# Sequence changes in a minibinder against a Sphingobium STAS/SEC14 protein

The target was a STAS/SEC14 domain-containing protein from Sphingobium.

Target sequence: MRGSYTIEAEPAHDLIRMTLTGFFDIETIRAFGAARYPVIARLGCARNQHIVLCDISGCSLQSQEAVAAFQQVLGEGDIKSRKLAVVTGSSLAWIQARRILNRDELACFDTEPEAMQWLLAPSGQTAESQVRA

Starting binder: RKYEYEKMTKKEVKEILKELLYLMDEYDAELEFDFDKPKEPKNDGIDEITGSYKLKFEDKDIKIIFIINLKILYDKDTDIYYLKFDVYTIEFEN

Structure prediction before any mutation:
């Protein structure tokens, strides 16, 4: 399956909901990176105060070239959410996601409801039933 | 440099090996393990296991062949596992 993505704003929670599926080429990864900015702007929150739910359950493995391209697009000087939850049942996908994503509050969940519960929890709540970062 | 190795528990290693077996069943996979690979001369108490998979992903839009290399290191002095996991793309044009 060719790589594709959706990005939606949920302003009530300062939340960005992303879904990524398939195998990404470099051109699509760059388009994804650029597509985030206008959607994040719709939230109206302070820079880096948004949260992200990133559903990659429709992804399989990505090449090292794709991982590197995601790293480039999501680099250290870029917009960075204060919390990000990855949704996948794949341990291998989670390893690759950790290579791409670098932030203080990063966690992985098997299901979207678990991820949302963690994202919306008051600060200091642990996700002990989830994969630890 | 840091992304070459991931610290792992024994449970996490087992989950990764289980996932590789699942991928073999779901895709047109050629499995190659090098169980008796000659060990590098190491005097630090680290044991090493390597494996390699060739996985083919194909649908109406794409055809991709990956080579997945897995290296698991176990440091018996600290009881910590380390995973090195690499995915290389070999593409066929059809």
């Amino acid at each position: 399956m060719r790589g594709s993505y959706t990005i939606e704003a949920e302003p009530a929670h300062d939340l960005i909901r992303m879904t990524l599926t398939g195998f990404f080429d470099i051109e699509t990864i760059r388009a994804f990176g650029a597509a985030r900015y206008p959607v994040i702007a719709r939230l109206g929150c302070a820079r880096n105060q948004h949260i992200v739910l990133c559903d990659i359950s429709g992804c399989s493995l990505q090449s090292q070239e794709a991982v590197a391209a995601f790293q480039q697009v999501l680099g250290e000087g870029d917009i960075k959410s204060r919390k990000l939850a990855v949704v996948t049942g794949s341990s291998l996908a989670w390893i690759q996601a950790r290579r791409i994503l670098n932030r203080d509050e990063l966690a992985c969940f098997d299901t979207e409801p678990e991820a949302m519960q963690w994202l919306l929890a008051p600060s200091g709540q642990t996700a002990e039933s989830q994969v630890r970062a | 440099r840091k992304y070459e190795y991931e610290k792992m528990t024994k449970k996490e290693v087992k989950e990764i090996l289980k996932e590789l077996l699942y991928l073999m069943d779901e895709y047109d996979a050629e499995l190659e393990f090098d169980f008796d690979k000659p060990k590098e001369p190491k005097n630090d108490g680290i044991d090493e296991i390597t494996g390699s998979y060739k996985l083919k992903f194909e649908d109406k839009d794409i055809k991709i062949i990956f080579i997945i290399n897995l290296k698991i290191l176990y440091d018996k002095d600290t009881d910590i596992y380390y995973l090195k996991f690499d995915v290389y793309t070999i593409e066929f044009e059809n």

All structures and outcomes here were computed predictions, not measurements.

## Candidate 1

The starting binder, serving as the reference, received E to N at position 12, I to L at 62 and F to L at 85. Binder E12 had no stable contact, I62 touched target M1 and F23, and F85 met target L61, L92, Q96 and R99. Predicted affinity was far lower. No reliable pose emerged, leaving the cause unclear.

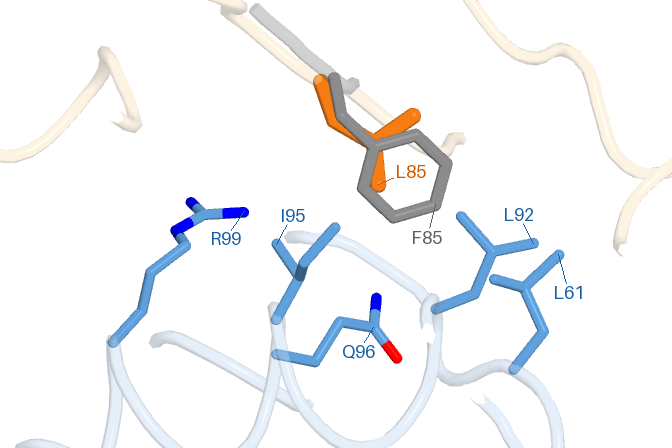
F to L at 85 beside target L61, L92 and Q96, with old side chains gray, new ones orange and target residues blue. Throughout, dashed lines are the polar contacts of just the one model drawn; only those that persist from model to model count as bonds in the text.

## Candidate 2

This candidate combined Y to K at position 3, L to I at 20, I to L at 62 and Y to D at 88. The old residues lay against target R99, L92, M1/F23 and Q64, respectively. It underperformed badly in silico and could not be placed with confidence. Losing two aromatic contacts may have contributed.

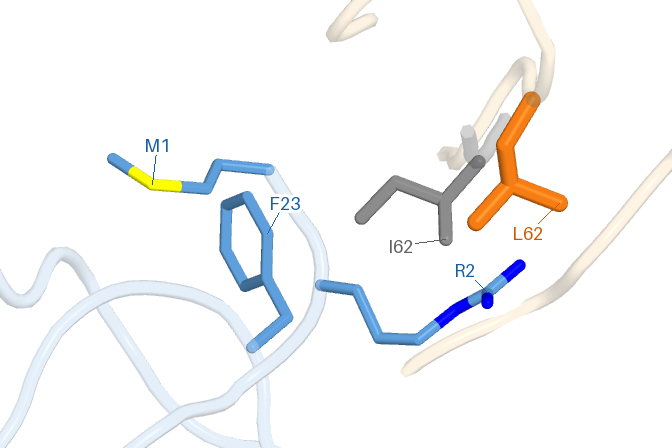
I to L at 62, overlaid on the reference pose, near target M1, R2 and F23.

## Candidate 3

Y to K at position 3, Y to D at 88 and F to L at 85 returned, joined by F to Y at 57, where the phenylalanine touched target F23. The modelled interface deteriorated sharply. The binder sat differently: Y57 reached target I95 and R98, L85 kept only target L61, and K3 and D88 held nothing steadily. Together, the changes apparently undermined the original arrangement.

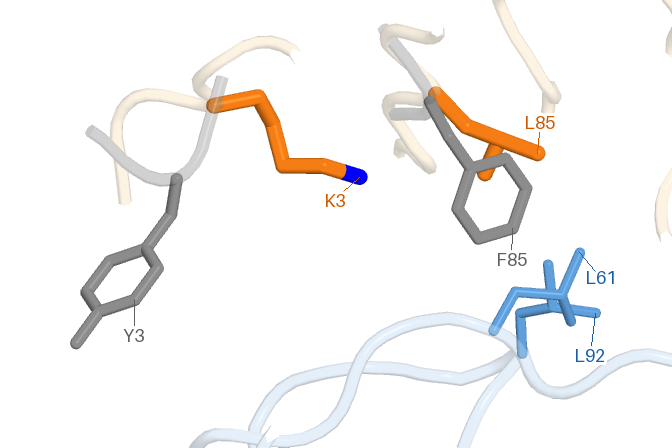
F to L at 85 and Y to K at 3, with the old binder overlaid on the new pose, and target L61 and L92.

## Candidate 4

The changes were Y to E at position 3, L to R at 23 and F to M at 57. Binder Y3 had rested on target R99, L23 grazed target L61 and L92, and F57 met target F23. Predicted affinity was lower. R23 lay against target L61 and hydrogen-bonded to S90, but E3 and M57 had no lasting partners, so the gain perhaps failed to offset two lost rings.

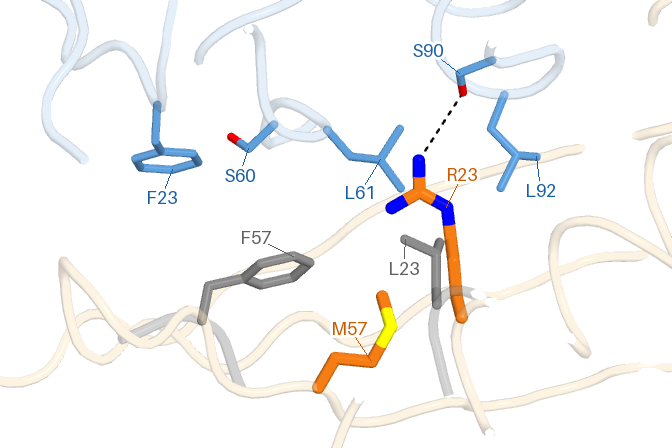
L to R at 23 and F to M at 57 with target F23, L61 and S90.

## Candidate 5

Next came E to V at position 6, I to L at 62 and F to M at 66. Binder E6 had formed salt bridges with target R98 and R99, I62 touched target M1 and F23, and F66 covered target F23 and L61 through S63. The modelled interface improved, making this the reference.

V6 only brushed target I95 and R98, L62 preserved its position's contacts, and M66 retained target F23 and L61. Binder V87 added target Q62. The salt bridges were evidently dispensable, and flexible methionine may have let the binder's sheet settle closer, though no change was tested alone.

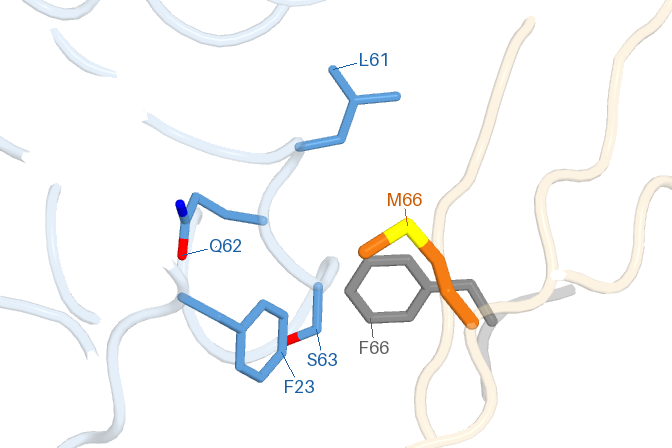
F to M at 66 beside target F23, L61, Q62 and S63.

## Candidate 6

E to N at positions 12 and 15 accompanied N to Y at 69. Among the old residues, only E15 reached the target, skimming S91. This candidate outperformed the reference in silico and replaced it. The new side chains added no contacts. Elsewhere, binder L62 gained target R2 and F85 regained target L61, while other packing was lost, so contacts offered no clear explanation.

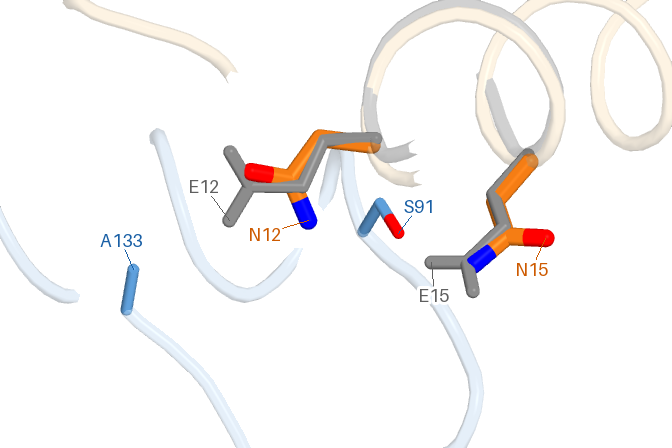
E to N at 15 and 12 with target S91 and A133.

## Candidate 7

M to E at position 24, D to N at 47 and F to Y at 57 altered residues that had no stable target contact in the reference. Predicted affinity fell steeply, with no dependable pose. Contacts did not explain this; an effect on the binder's own fold was possible.

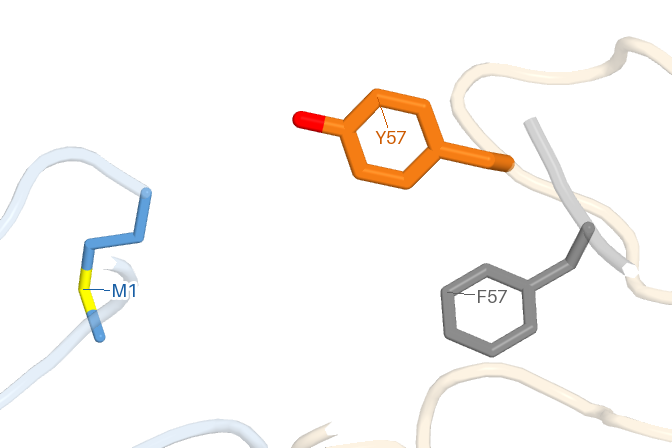
F to Y at 57, overlaid on the reference pose, near target M1.

## Candidate 8

This candidate carried M to F at position 8, I to V at 16 and L to I at 83. Binder M8 and, faintly, L83 had touched target I95, while I16 met target L92. The modelled interface deteriorated severely, leaving the pose uncertain. All three stayed hydrophobic, suggesting that shape mattered along this target helix.

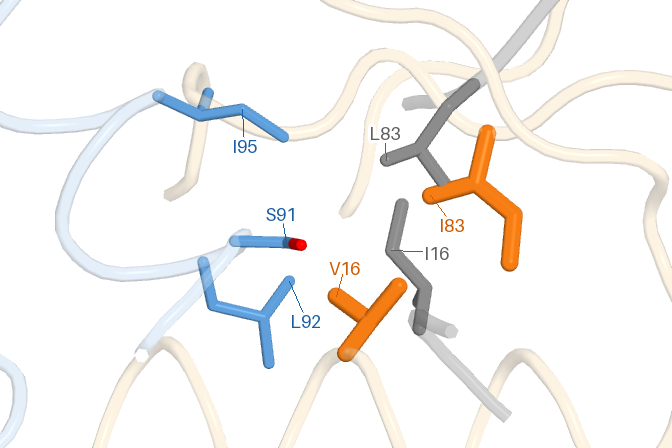
I to V at 16 and L to I at 83, overlaid on the reference pose, with target S91, L92 and I95.

## Candidate 9

M to F at position 8 was paired with E to D at 4 and L to I at 23. Binder M8 lay on target I95, E4 had no regular partner, and L23 skimmed target L61. Predicted affinity was much lower, and no convincing pose appeared. Phenylalanine, shared with candidate 8, may have been too rigid to replace methionine.

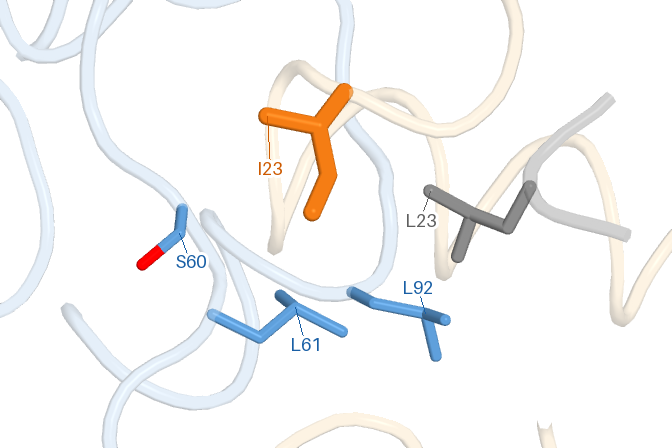
L to I at 23, overlaid on the reference pose, near target S60, L61 and L92.

## Candidate 10

The changes were R to H at position 1, V to N at 87 and Y to H at 88. Binder R1 and Y88 had brushed target Q64, while V87 packed against target L61 through S63 and paired backbones with Q64. The candidate greatly underperformed in silico, without a trustworthy pose. Asparagine, polar and less suited to strands than valine, may have disturbed that pairing.

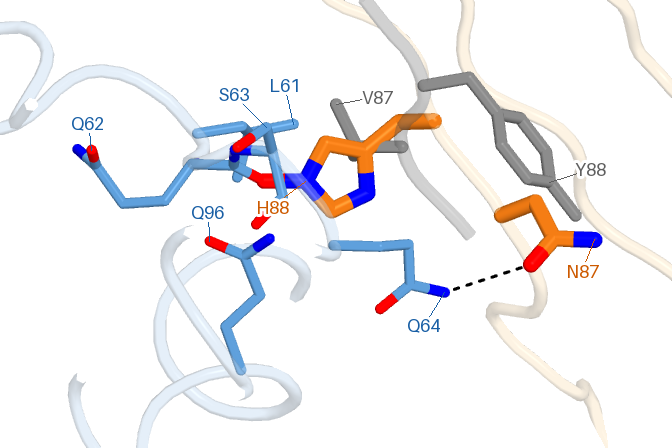
V to N at 87 and Y to H at 88 near target L61, Q62, S63 and Q64.

## Candidate 11

I to V at position 16 came with F to Y at 85 and V to K at 87. Binder I16 had touched target L92, F85 sat among target L61, L92, I95 and Q96, and V87 lined target L61 through Q64. The modelled interface deteriorated drastically, and placement was unreliable. Burying a hydroxyl and a charge near those leucines was probably costly.

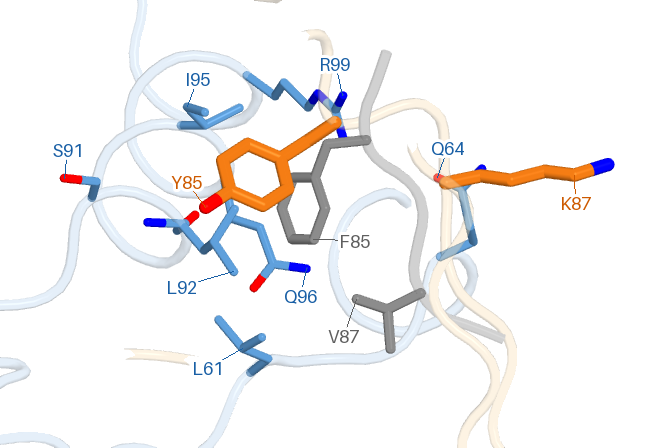
F to Y at 85 and V to K at 87, overlaid on the reference pose, with target L61, Q64, L92 and I95.

## Candidate 12

This set comprised I to L at position 16, D to Y at 59 and I to K at 64. The old residues met target L92, M1 (lightly) and F23, respectively. Predicted affinity dropped a long way. L16 kept target L92, Y59 reached target S60, and K64 still lay on target F23. Lysine's charge plausibly suited that aromatic surface poorly, despite the surviving contact.

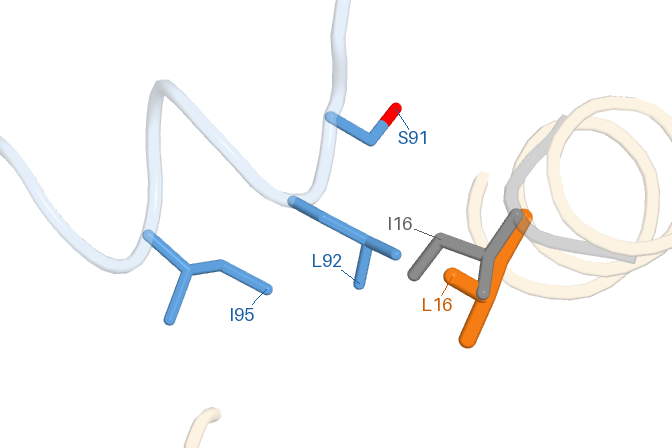
I to L at 16 beside target S91, L92 and I95.

## Candidate 13

M to V at position 8 joined F to T at 85 and V to T at 87. Binder M8 and F85 had shared target I95, and F85 and V87 shared target L61. In silico, the candidate underperformed by a wide margin and found no clear pose. Small, polar threonines likely covered the hydrophobic patch inadequately.

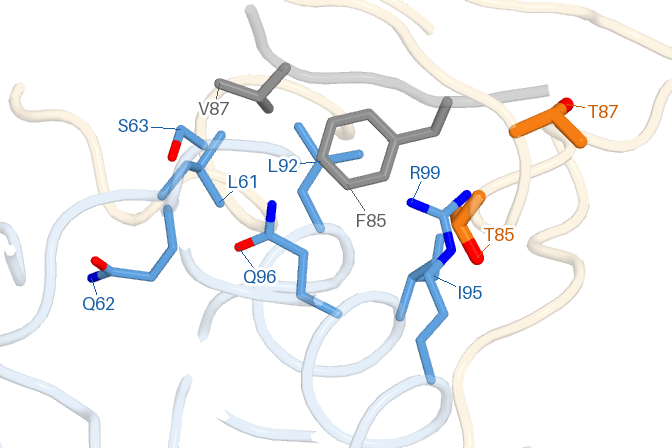
F to T at 85 and V to T at 87, overlaid on the reference pose, with target L61, L92 and I95.

## Candidate 14

Here the changes were V to W at position 6, I to N at 16 and I to V at 68. Binder V6 had grazed target I95 and R98, I16 met target L92, and I68 met target L61. Predicted affinity was far lower. W6 spread over target I95, R98 and R99, and N16 hydrogen-bonded to target S91, but V68 scarcely reached target L61. Poorer hydrophobic cover of the two target leucines may have outweighed the additions.

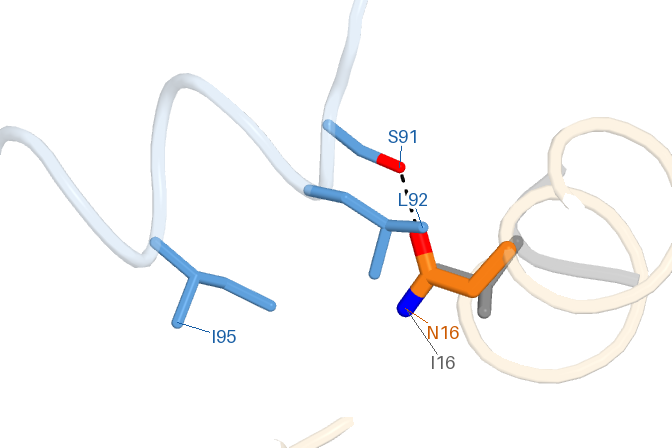
I to N at 16 beside target S91, L92 and I95.

## Candidate 15

E to P at position 19, L to I at 83, D to N at 86 and T to W at 89 came together. Binder E19 had hydrogen-bonded to target S90 and the backbone of S91 and L92. The others touched target I95 (faintly), Q64 and F23, respectively. The modelled interface deteriorated greatly, with no credible pose. Proline could not supply glutamate's hydrogen bonds and may have bent the binder's helix.

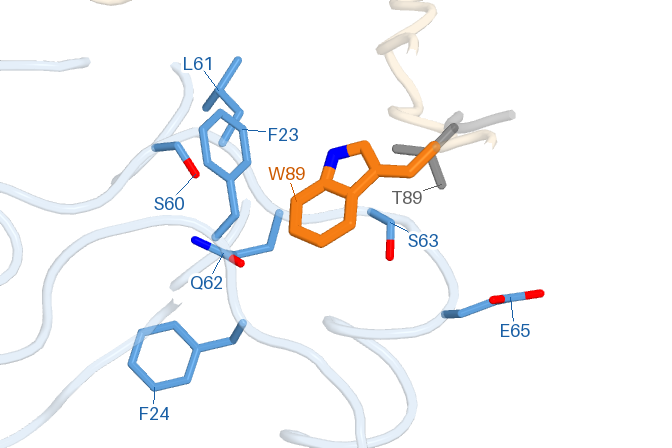
T to W at 89 near target F23, L61, Q62 and S63.

## Candidate 16

This candidate had R to E at position 1, M to L at 66 and V to I at 87. Binder R1 had skimmed target Q64, M66 touched target F23, and V87 ran along target L61 through Q64. It underperformed heavily in silico. E1 made no stable contact, and L66 and I87 kept their predecessors' partners, but binder I68 and F85 both lost target L61. The altered branching may have displaced them.

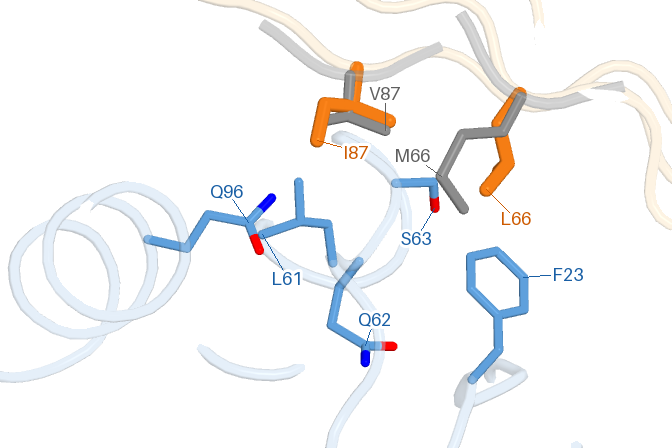
V to I at 87 and M to L at 66 with target F23, L61, Q62 and S63.

## Candidate 17

L to E at position 62 and I to V at 64 accompanied D to E at 86. Binder L62 had covered target M1, R2 and F23, I64 also met target F23, and D86 touched target Q64. Predicted affinity was much lower. E86 retained its partner, but E62 and V64 lost theirs. A charge and a shorter side chain probably left the target's F23 patch exposed.

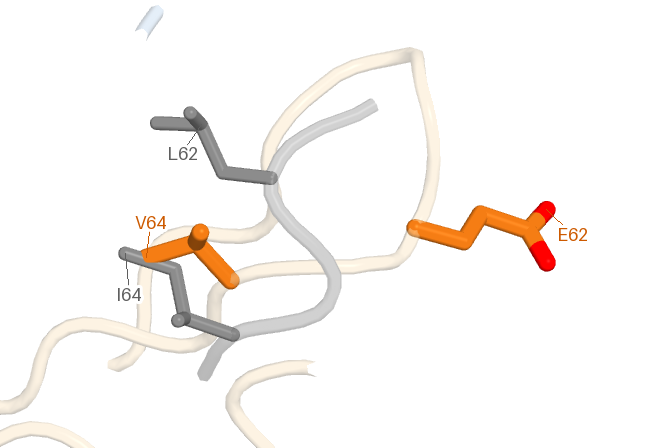
L to E at 62 and I to V at 64, with the old binder overlaid on the new pose and no target residue close enough to draw.

## Candidate 18

N to Y at positions 12 and 15 was combined with L to P at 83. Binder N12 had no steady partner, while N15 and L83 brushed target S91 and I95, respectively. The modelled interface deteriorated sharply, and the pose was unresolved. Proline may have disrupted the binder's strand, or the tyrosines may have crowded the target helix.

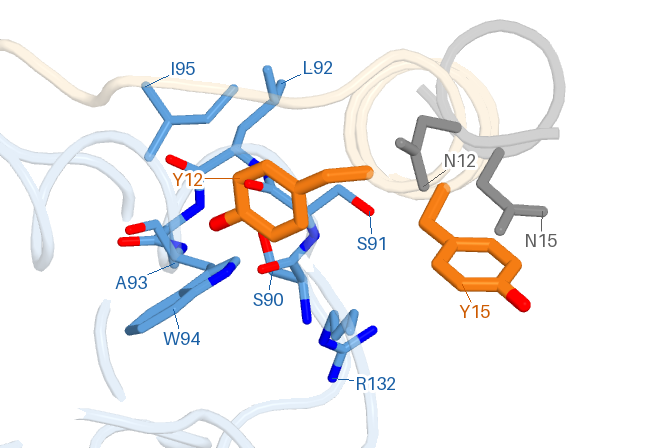
N to Y at 12 and 15, overlaid on the reference pose, near target S91, W94 and I95.

## Candidate 19

The changes were E to D at position 4, I to V at 16, E to K at 26 and F to L at 85. Neither glutamate had a stable contact. Binder I16 met target L92, and F85 touched target L61, L92, I95 and Q96, with a backbone hydrogen bond to R99. Predicted affinity was higher, and this became the reference.

D4 grazed target R99, K26 stayed unengaged, and V16 shifted to target I95. L85 kept target L92, I95 and the backbone bond, while binder D86 gained a salt bridge with target R99. Both V16 and L85 had appeared separately in poorer candidates, so any benefit probably depended on the surrounding sequence.

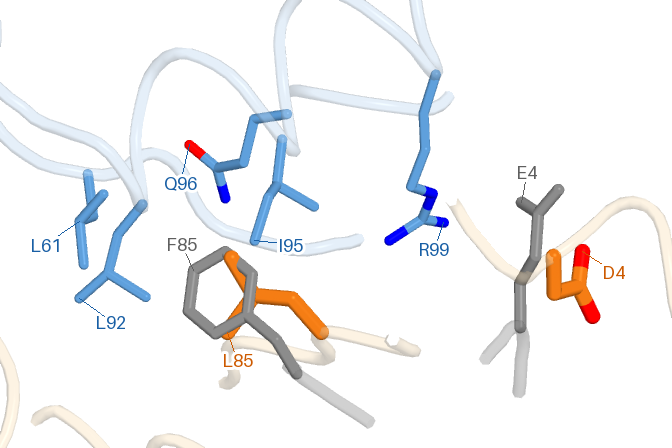
F to L at 85 and E to D at 4 with target L92, I95 and R99.

## What the predictions favored

Candidate 19, which also carried the changes from candidates 5 and 6, was best overall. Its interface was confidently modelled, and its predicted affinity was far above the starting binder's.

Final binder: RKYDYVKMTKKNVKNVLKELLYLMDKYDAELEFDFDKPKEPKNDGIDEITGSYKLKFEDKDLKIIMIIYLKILYDKDTDIYYLKLDVYTIEFEN

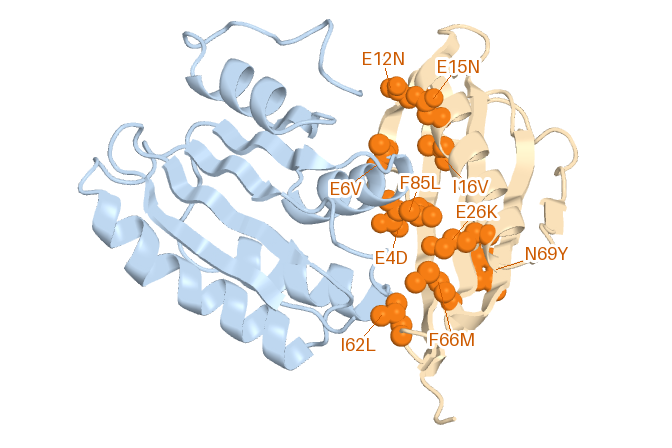
The final complex, with the target pale blue, the binder pale orange and side chains differing from the start as orange spheres.

The predictions favored hydrophobic cover of three target areas: L92 and I95 by binder V6, M8, V16 and L85; M1 and F23 by binder L62 and I64; and L61 by binder M66 and I68. Moderately sized aliphatic side chains sufficed.

Polar contacts framed that cover. Binder E19 hydrogen-bonded to target S90 through L92, and binder V87 paired backbones with target Q64. Binder D86 and E91 formed salt bridges with target R99 and R2, respectively.

The predictions disfavored combinations placing polar or charged side chains at binder positions 16, 62, 64, 85 or 87, phenylalanine at 8, or proline at 19 or 83. Because changes always came in groups, these were patterns rather than verdicts on single residues.